# Designing a minibinder for the PTB domain of insulin receptor substrate 1

How can one small protein complement a surface that is charged in one place, oily in the next, and offers bare backbone in between? That is the problem posed by this site on the IRS-type PTB domain of insulin receptor substrate 1 from *Drosophila sechellia*. Its strands carry arginines, acidic groups and aromatic rings, and a neighboring helix adds aliphatic side chains. Any polar group that a binder buries here gives up water and needs a new partner.

Target sequence: YDQVWQVVIQKKGISEKVGITGTYHCCLTSKSLTFVCIGPEKTPNGEDRVASIEILLTTIRRCGHASPQCIFYVELGRQSVLGSGDLWMETDNAAVATNMHNMILSAMSAKTESN

Starting minibinder, 88 residues: MRVRIRGVEVRRRDGRSVVPATADREAEIRRDDEDDRPYAEVRVNGRRFRVYLMHDPDTGAYFPMYEFPSDDDDGLYVYASEVRLVEA

Co-folded model of the target and the binder:
Amino acid sequence: YDQVWQVVIQKKGISEKVGITGTYHCCLTSKSLTFVCIGPEKTPNGEDRVASIEILLTTIRRCGHASPQCIFYVELGRQSVLGSGDLWMETDNAAVATNMHNMILSAMSAKTESN
Amino acid sequence: MRVRIRGVEVRRRDGRSVVPATADREAEIRRDDEDDRPYAEVRVNGRRFRVYLMHDPDTGAYFPMYEFPSDDDDGLYVYASEVRLVEA
Repeated sequence: YDQVWQVVIQKKGISEKVGITGTYHCCLTSKSLTFVCIGPEKTPNGEDRVASIEILLTTIRRCGHASPQCIFYVELGRQSVLGSGDLWMETDNAAVATNMHNMILSAMSAKTESN
Repeated sequence: MRVRIRGVEVRRRDGRSVVPATADREAEIRRDDEDDRPYAEVRVNGRRFRVYLMHDPDTGAYFPMYEFPSDDDDGLYVYASEVRLVEA
């Protein structure tokens, strides 16, 4: 992975519907963001957590970050593995959210570059 | 409903600033006809841009979002540092 961040996927937007709230390692490659589950294998409802989720960068429509709230957010397109929707994540501090934003936008810009 | 958009800057696809941030803008929140995404229109040097918004349902706050322009859009997009609701 090019970069790894620890995030807490929030109970809002699409994450509640698909059952992926909680702590993850968010791993960036040239192609994707992969969320790897950390901590308990079960949700508070007793259901199994998804072990990992790979989201292709080409299926991310938009993203942003909020300071001082320490939040990073993405808008997923309908072609994403999770379908269309909003994904919200809390970071340890605002600098992490800013770094995620910049690194992910840089990776997305590289993928859209033509010959 | 209206928002104040701060730090409005126009950038190229490669991230280079074309029009540096100057003054705040106020605009009404509108909805995109295709995906129902909230956005605000801002005018910079006579040109209209959309600032798409992420709405936090827990707090009611709005946050700016950034997308990469396509080659068909001259490669320009708007960057903003903050969005706030305009009260009353």

Every structure and binding outcome here comes from computation, not experiment. A script chooses the mutations, and each variant is built on and compared with the working design, the best so far. Residues belong to the binder unless identified as the target's.

## 1. D56I + F68I

D56, on binder strand 5, forms a salt bridge with target K12 and rests against target W88. F68, in a loop, covers target helix residues L105 and M108. By the model's reckoning, this variant is a far weaker binder than the starting design. No reliable pose emerges, so contacts cannot explain the loss, and both mutations are dropped.

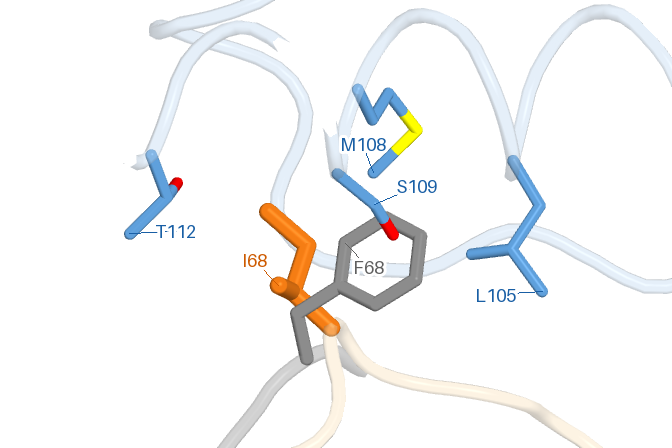
F68I, with the old side chain in gray, the new one in orange, and target L105, M108, S109 and T112 in blue. Dashes in these pictures mark polar contacts in a single prediction; the description keeps to bonds found in a majority of the models.

## 2. M54F + Y66F

M54, on strand 5, lies against target Y73, D86 and W88. Y66, on strand 6, pairs its backbone with target C63 and touches target G64 and H101. The variant shows greatly reduced predicted binding and is discarded. Its placement is uncertain. A rigid ring may fit poorly where methionine can bend, or the tyrosine hydroxyl may matter.

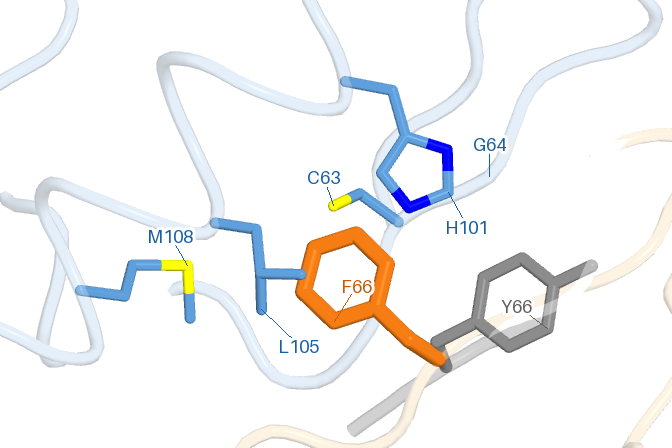
Y66F with target C63, G64, H101, L105 and M108.

## 3. R37S + D58W + P64V

Loop residue R37 forms salt bridges with target E75 and D86, as loop residue D58 does with target K12. On strand 6, the backbone of P64 hydrogen-bonds to target Y73. The combination is predicted to impair binding severely and is rejected. The model finds no dependable arrangement, so lost charge pairing cannot be distinguished from the loss of proline's backbone restraint.

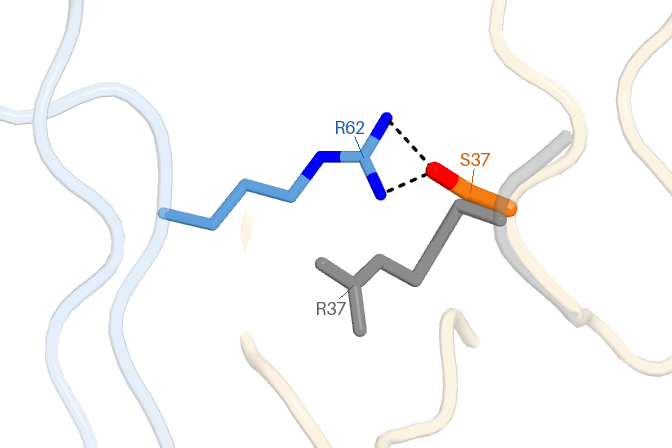
R37S near target R62, with the old binder laid onto the new pose.

## 4. E67W + F68L

E67, in the loop after strand 6, lies along target R62 and pairs with its charge, while F68 meets target L105 and M108. In simulations of the complex, this variant is predicted to bind less favorably than the working design, which stands. No trustworthy pose is available, but removing a counter-charge for arginine is one plausible cost.

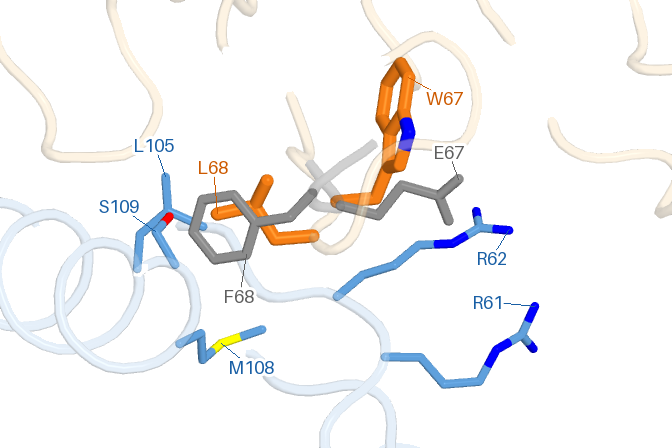
F68L and E67W with target R61, R62, L105, M108 and S109.

## 5. D35Q + D56V

Loop residue D35 forms salt bridges with target R61 and R62, and D56 pairs with target K12. The model rates this variant a weaker binder, and it is set aside. Its geometry is unresolved. Both mutations neutralize acids facing basic groups, which may weaken electrostatic attraction.

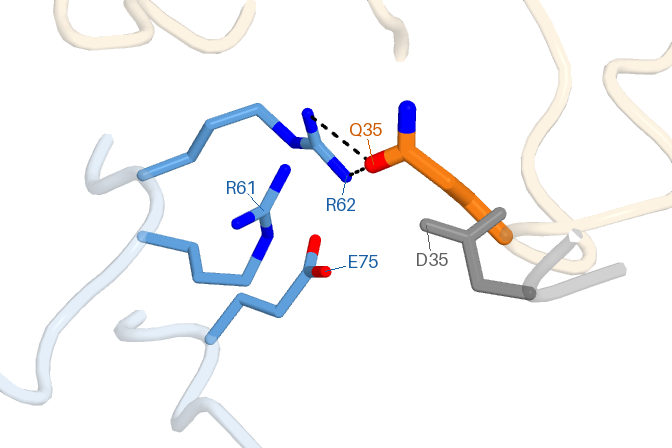
D35Q with target R61, R62 and E75.

## 6. M65W + Y66Q

On strand 6, M65 touches target R62 and Y73, and Y66 makes the backbone bond to target C63. Predicted binding is sharply reduced, so neither mutation stays. The model cannot settle on a complex. Glutamine can make the same backbone bond in principle, so the lost tyrosine ring or added tryptophan bulk may be responsible.

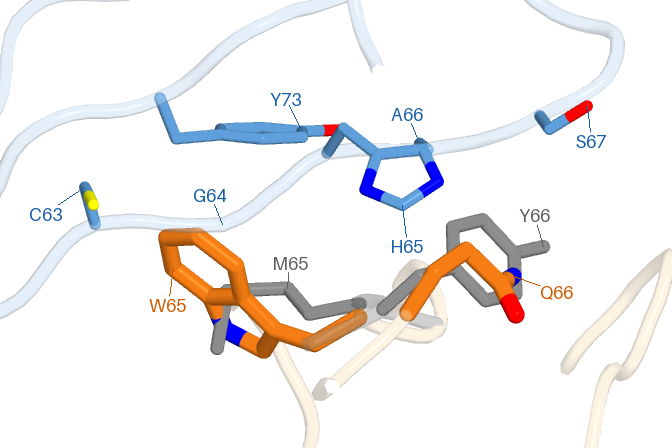
Y66Q and M65W with target C63 through S67 and Y73, with the old binder laid onto the new pose.

## 7. H55E + P64V + Y66Q

H55, on strand 5, only grazes target W88, whereas P64 and Y66 bond through their backbones to target Y73 and C63, respectively. These mutations are expected to impair binding greatly, and the starting design remains in place. Again the pose is uncertain, though the repeated losses suggest that strand 6 is sensitive to substitution.

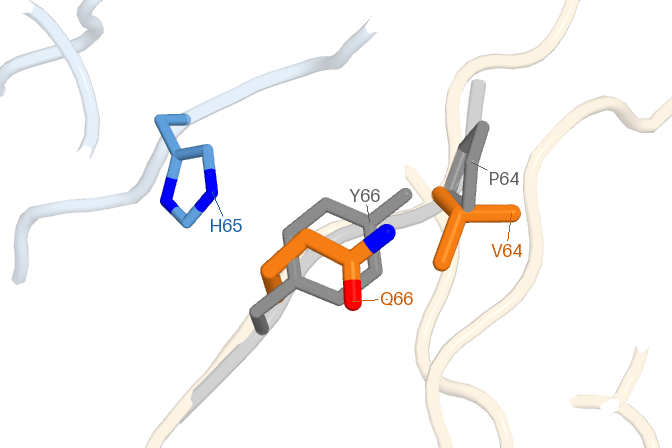
Y66Q and P64V near target H65, with the old binder laid onto the new pose.

## 8. D33E + Y52W + F68P

Loop residue D33 has no lasting target contact. Y52, on strand 5, leans on target R62, and F68 touches target L105 and M108. This variant is predicted to bind more favorably than the starting design, and all three mutations enter the working design.

W52 stays against target R62, P68 keeps the helix contacts and adds target S109, and E33 remains uninvolved. Y66 now reaches target L105 and Y79 meets target H65, although R13 loses its hydrogen bond to target T112. The broad indole may offer arginine a better cation–π surface, and proline may steady the loop, but their contributions cannot be separated.

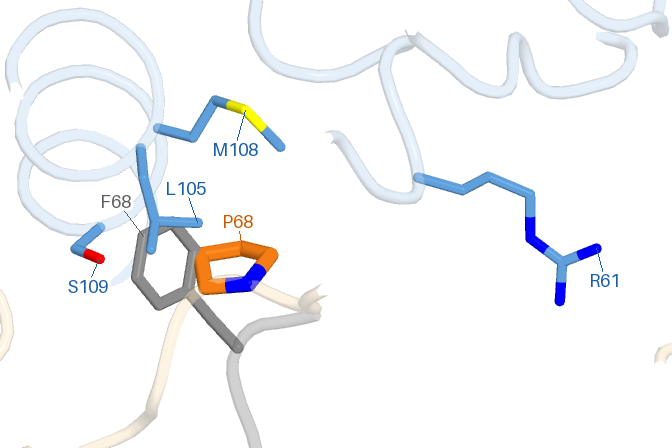
F68P with target R61, L105, M108 and S109.

## 9. D35E + D56L

D35 pairs with target R61 and R62 but sits near the like charge of target E75. D56 contacts target K12 and W88. The variant shows reduced computed binding and is not kept.

E35 retains both salt bridges, while L56 hardly reaches either former partner. R37 also loses its bridge to target D86, and M54 leaves target Y73. The cost may reflect this wider loosening more than any single lost bond.

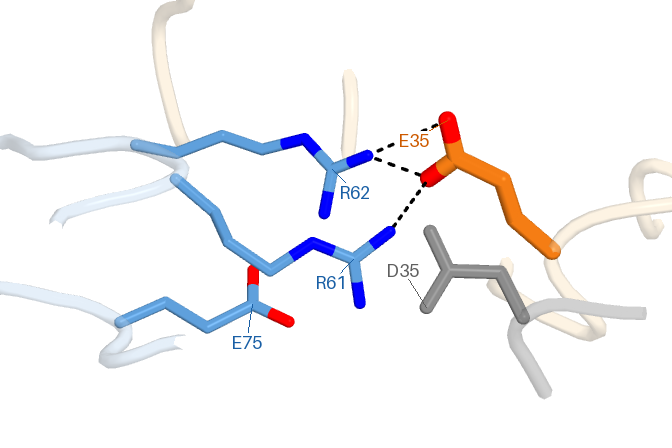
D35E with target R61, R62 and E75.

## 10. P68I + R84E

P68 rests on target L105, M108 and S109, while R84, on strand 7, has no consistent partner on the target. The pair probably makes no difference to predicted binding, and the working design is retained.

I68 touches the same residues, although Y66 and Y77 slip off target L105 and Y79 no longer lies against target H65. Proline's ring thus seems dispensable here when another nonpolar group covers the helix.

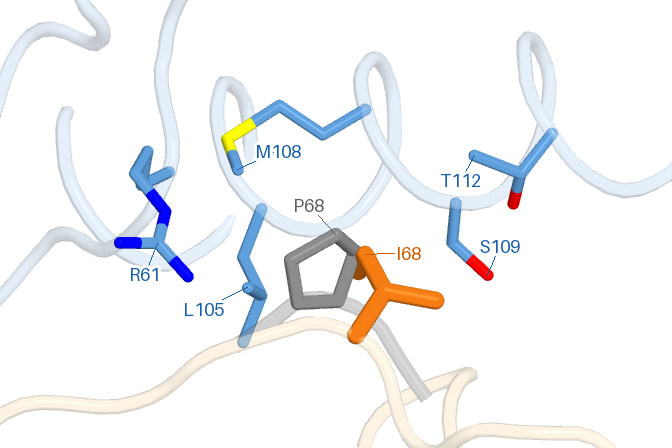
P68I with target R61, L105, M108, S109 and T112.

## 11. W52E + M54H + Y79S

W52 lies against target R62, and M54 against target Y73, D86 and W88. Y79, on strand 7, touches and hydrogen-bonds to target H65. In simulations, the variant is predicted to bind far less favorably, and it is rejected.

E52 scarcely meets target R62, H54 loses target D86, and S79 disengages. The salt bridges from D35 to target R61 and from R37 to target D86 also disappear. Replacing large, mostly nonpolar surfaces with polar groups probably strips away useful packing.

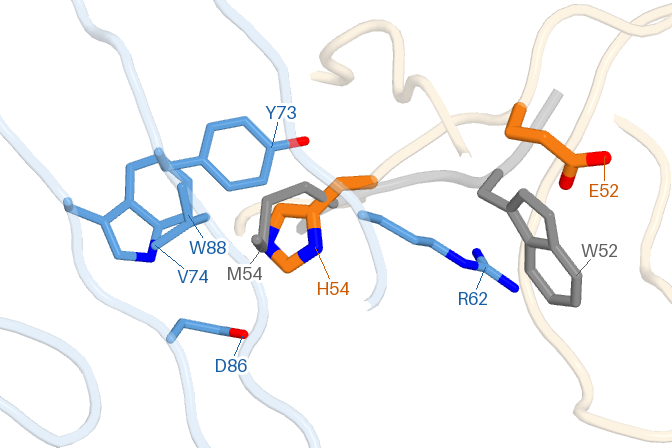
M54H and W52E with target R62, Y73, V74, D86 and W88.

## 12. H55M + D71R

H55 brushes target W88, and loop residue D71 sits near the like charge of target E113. By the model's reckoning, this variant is about as good a binder as the working design, and it is not adopted.

M55 remains peripheral, and R71 only skims target T112 and N115. Any relief of repulsion may be offset elsewhere, since R37 loses its bridge to target D86 and Y66 leaves target L105.

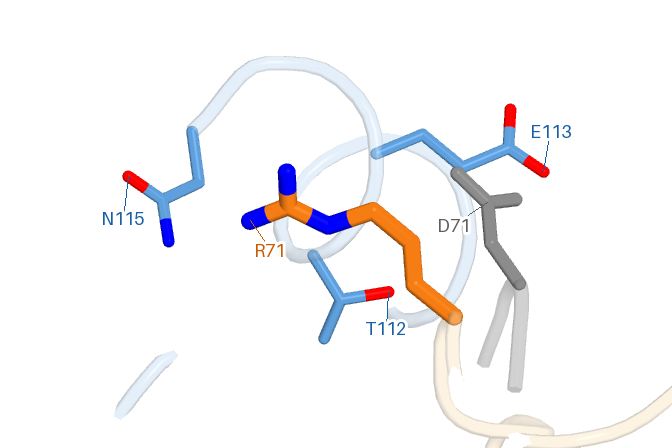
D71R with target T112, E113 and N115.

## 13. R37W + H55I + D56I

R37 bridges to target E75 and D86 but lies near the positive target R62. H55 grazes target W88, and D56 contacts target K12 and W88. The variant shows essentially unchanged predicted binding, so the working design stands.

W37 rests on target E75, I56 keeps target W88, and I55 makes no lasting contact. The salt bridges of positions 37 and 56 vanish, as does that from D58 to target K12. These charge pairs appear replaceable in this setting, perhaps because nonpolar contact and reduced repulsion compensate.

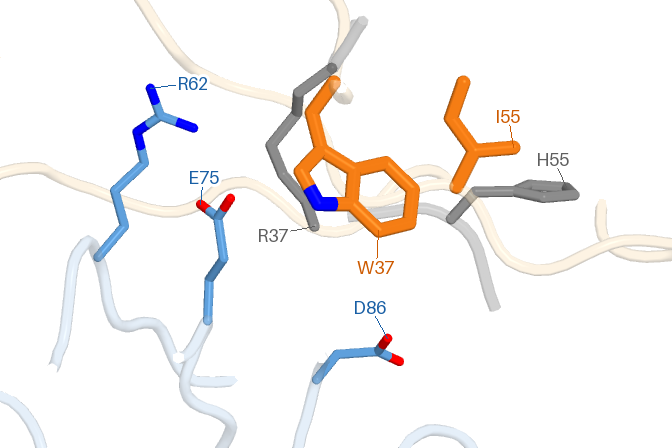
R37W and H55I with target R62, E75 and D86.

## 14. W52E + P68T

W52 covers target R62, and P68 sits against the target helix. These mutations are predicted to impair binding severely, and both are dropped.

The binder shifts, with T68 hydrogen-bonding to the backbone of target I60 and R61. E52 makes only glancing contact with target R62, and D35 loses both arginine salt bridges. Both variants containing W52E fare badly, which suggests that an opposite charge cannot replace an aromatic face here, although neither isolates that mutation.

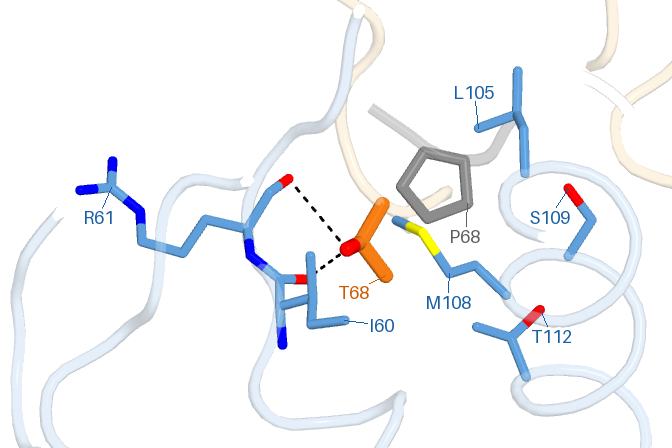
P68T with target I60, R61, L105, M108, S109 and T112.

## 15. M54L + E67D + P68F

M54 touches target Y73, D86 and W88, E67 pairs with target R62, and P68 meets the target helix. From simulations, this variant is expected to bind about as favorably as the working design, and it is not carried forward.

L54 and D67 preserve their predecessors' contacts, as suits conservative substitutions. F68 spreads across target I60 through C63, I104, L105 and M108, and pairs its backbone with target R61, while Y66 loses target L105. A wider footprint need not improve the prediction.

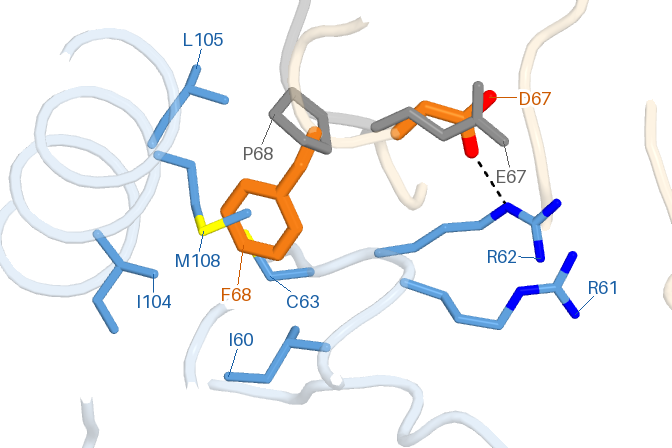
P68F and E67D with target I60 through C63, I104, L105 and M108.

## 16. P64F + Y79L

The backbone of P64 bonds to target Y73, and Y79 hydrogen-bonds to target H65. The model judges this variant a much weaker binder, and it is discarded. There is no credible pose to inspect. Proline may shape strand 6 for binding, but leucine also removes the ring and hydroxyl at position 79.

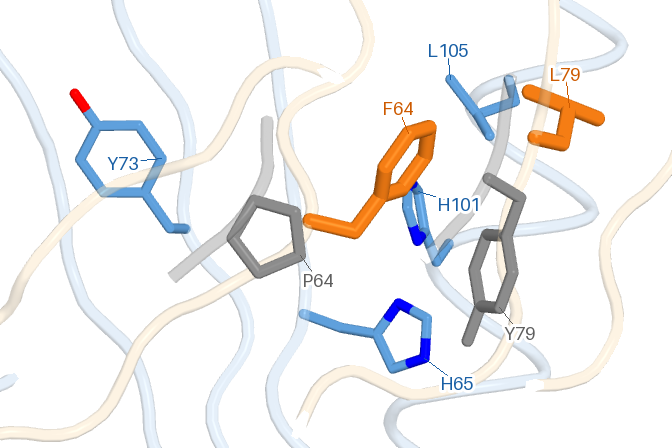
P64F and Y79L with target H65, Y73, H101 and L105.

## 17. H55R + D71P

H55 makes marginal contact with target W88, and D71 lies near the negative target E113. The variant shows improved predicted binding and becomes the working design.

R55 still only brushes target W88, but P71 settles against target E113. R13 gains contact with target S106 and a hydrogen bond to target S109, and P57 meets target K12, while P68 loses target L105. Removing repulsion seems an incomplete explanation, since variant 12 also removes the acid. Proline may additionally organize the loop, or R55 may contribute indirectly.

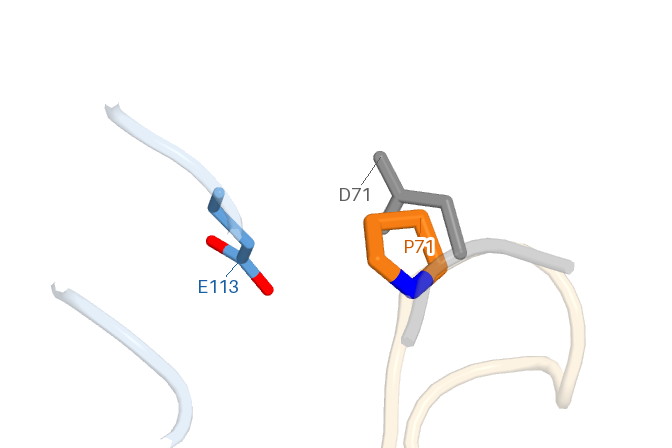
D71P with target E113.

## 18. Y66H + E67Y

Y66 pairs its backbone with target C63 and touches target G64, H101 and L105. E67 forms a salt bridge with target R62. The pair probably impairs binding, according to the model, and is not kept.

H66 preserves the backbone bond and hydrogen-bonds to target H101, but loses target G64 and L105. Y67 touches target R62 without balancing its charge. The new hydrogen bond apparently fails to repay the lost packing and salt bridge.

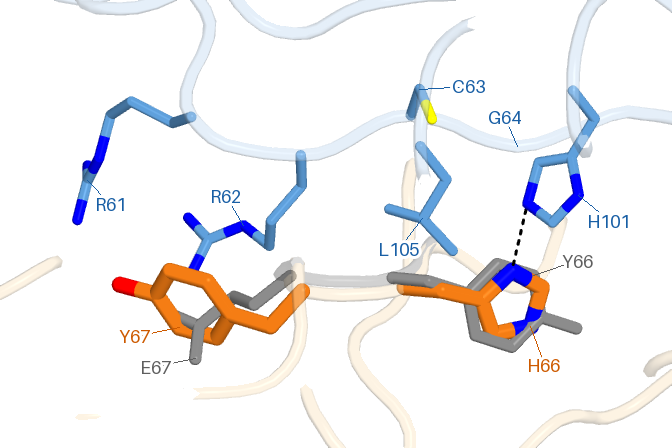
Y66H and E67Y with target R61 through G64, H101 and L105.

## 19. V86I + A88Q

V86 and A88 lie in the binder's C-terminal tail, and neither has a persistent target contact. The mutations are predicted to improve binding, and both are kept. Neither I86 nor Q88 engages the target, so the contacts do not explain the gain.

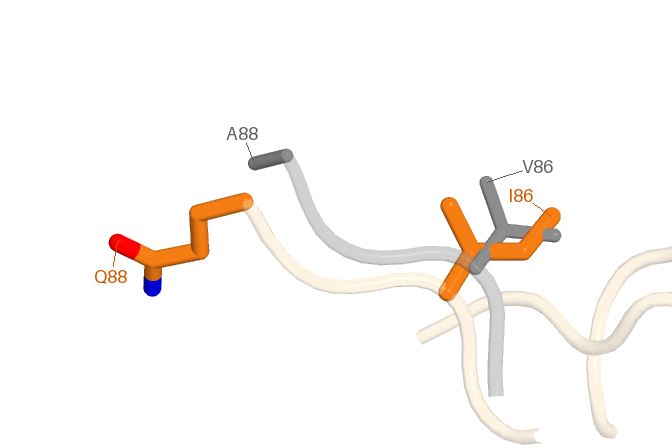
V86I and A88Q, with no target residue close enough to be drawn.

## The resulting design

Variant 19 is the best overall, with far better predicted binding than the start and a confidently modelled interface. It carries D33E + Y52W + H55R + F68P + D71P + V86I + A88Q.

Final sequence: MRVRIRGVEVRRRDGRSVVPATADREAEIRRDEEDDRPYAEVRVNGRRFRVWLMRDPDTGAYFPMYEPPSPDDDGLYVYASEVRLIEQ

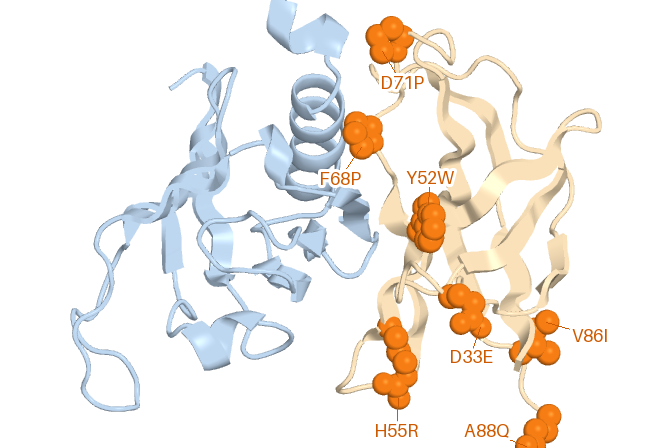
The whole final complex, with the target in pale blue, the binder in pale orange, and side chains that differ from the start as orange spheres.

## What this target wants from a binder

The predictions favor an interface centered on binder strand 6. Y66 pairs with the backbone of target C63 and reaches the helix, P64 bonds to target Y73, and F63 and M65 supply nonpolar packing. Beside them, methionine or leucine at position 54 suits target Y73 and W88, while Y77 and Y79 hydrogen-bond to target H101 and H65, respectively.

Around target R61 and R62, the favored arrangement combines an aromatic face at binder position 52 with acids at 35 and 67. The target helix accepts proline, isoleucine or phenylalanine at binder position 68, and proline at 71 accompanies a gain. Positions 37, 55 and 56 tolerate hydrophobic residues in one combination, although the other variants that replace D56 fare worse.

The predictions argue against replacing P64, Y66 or Y79, putting glutamate at 52, or removing the acids that face the target's arginines. Because every variant changes several residues, these preferences are inferences from combinations.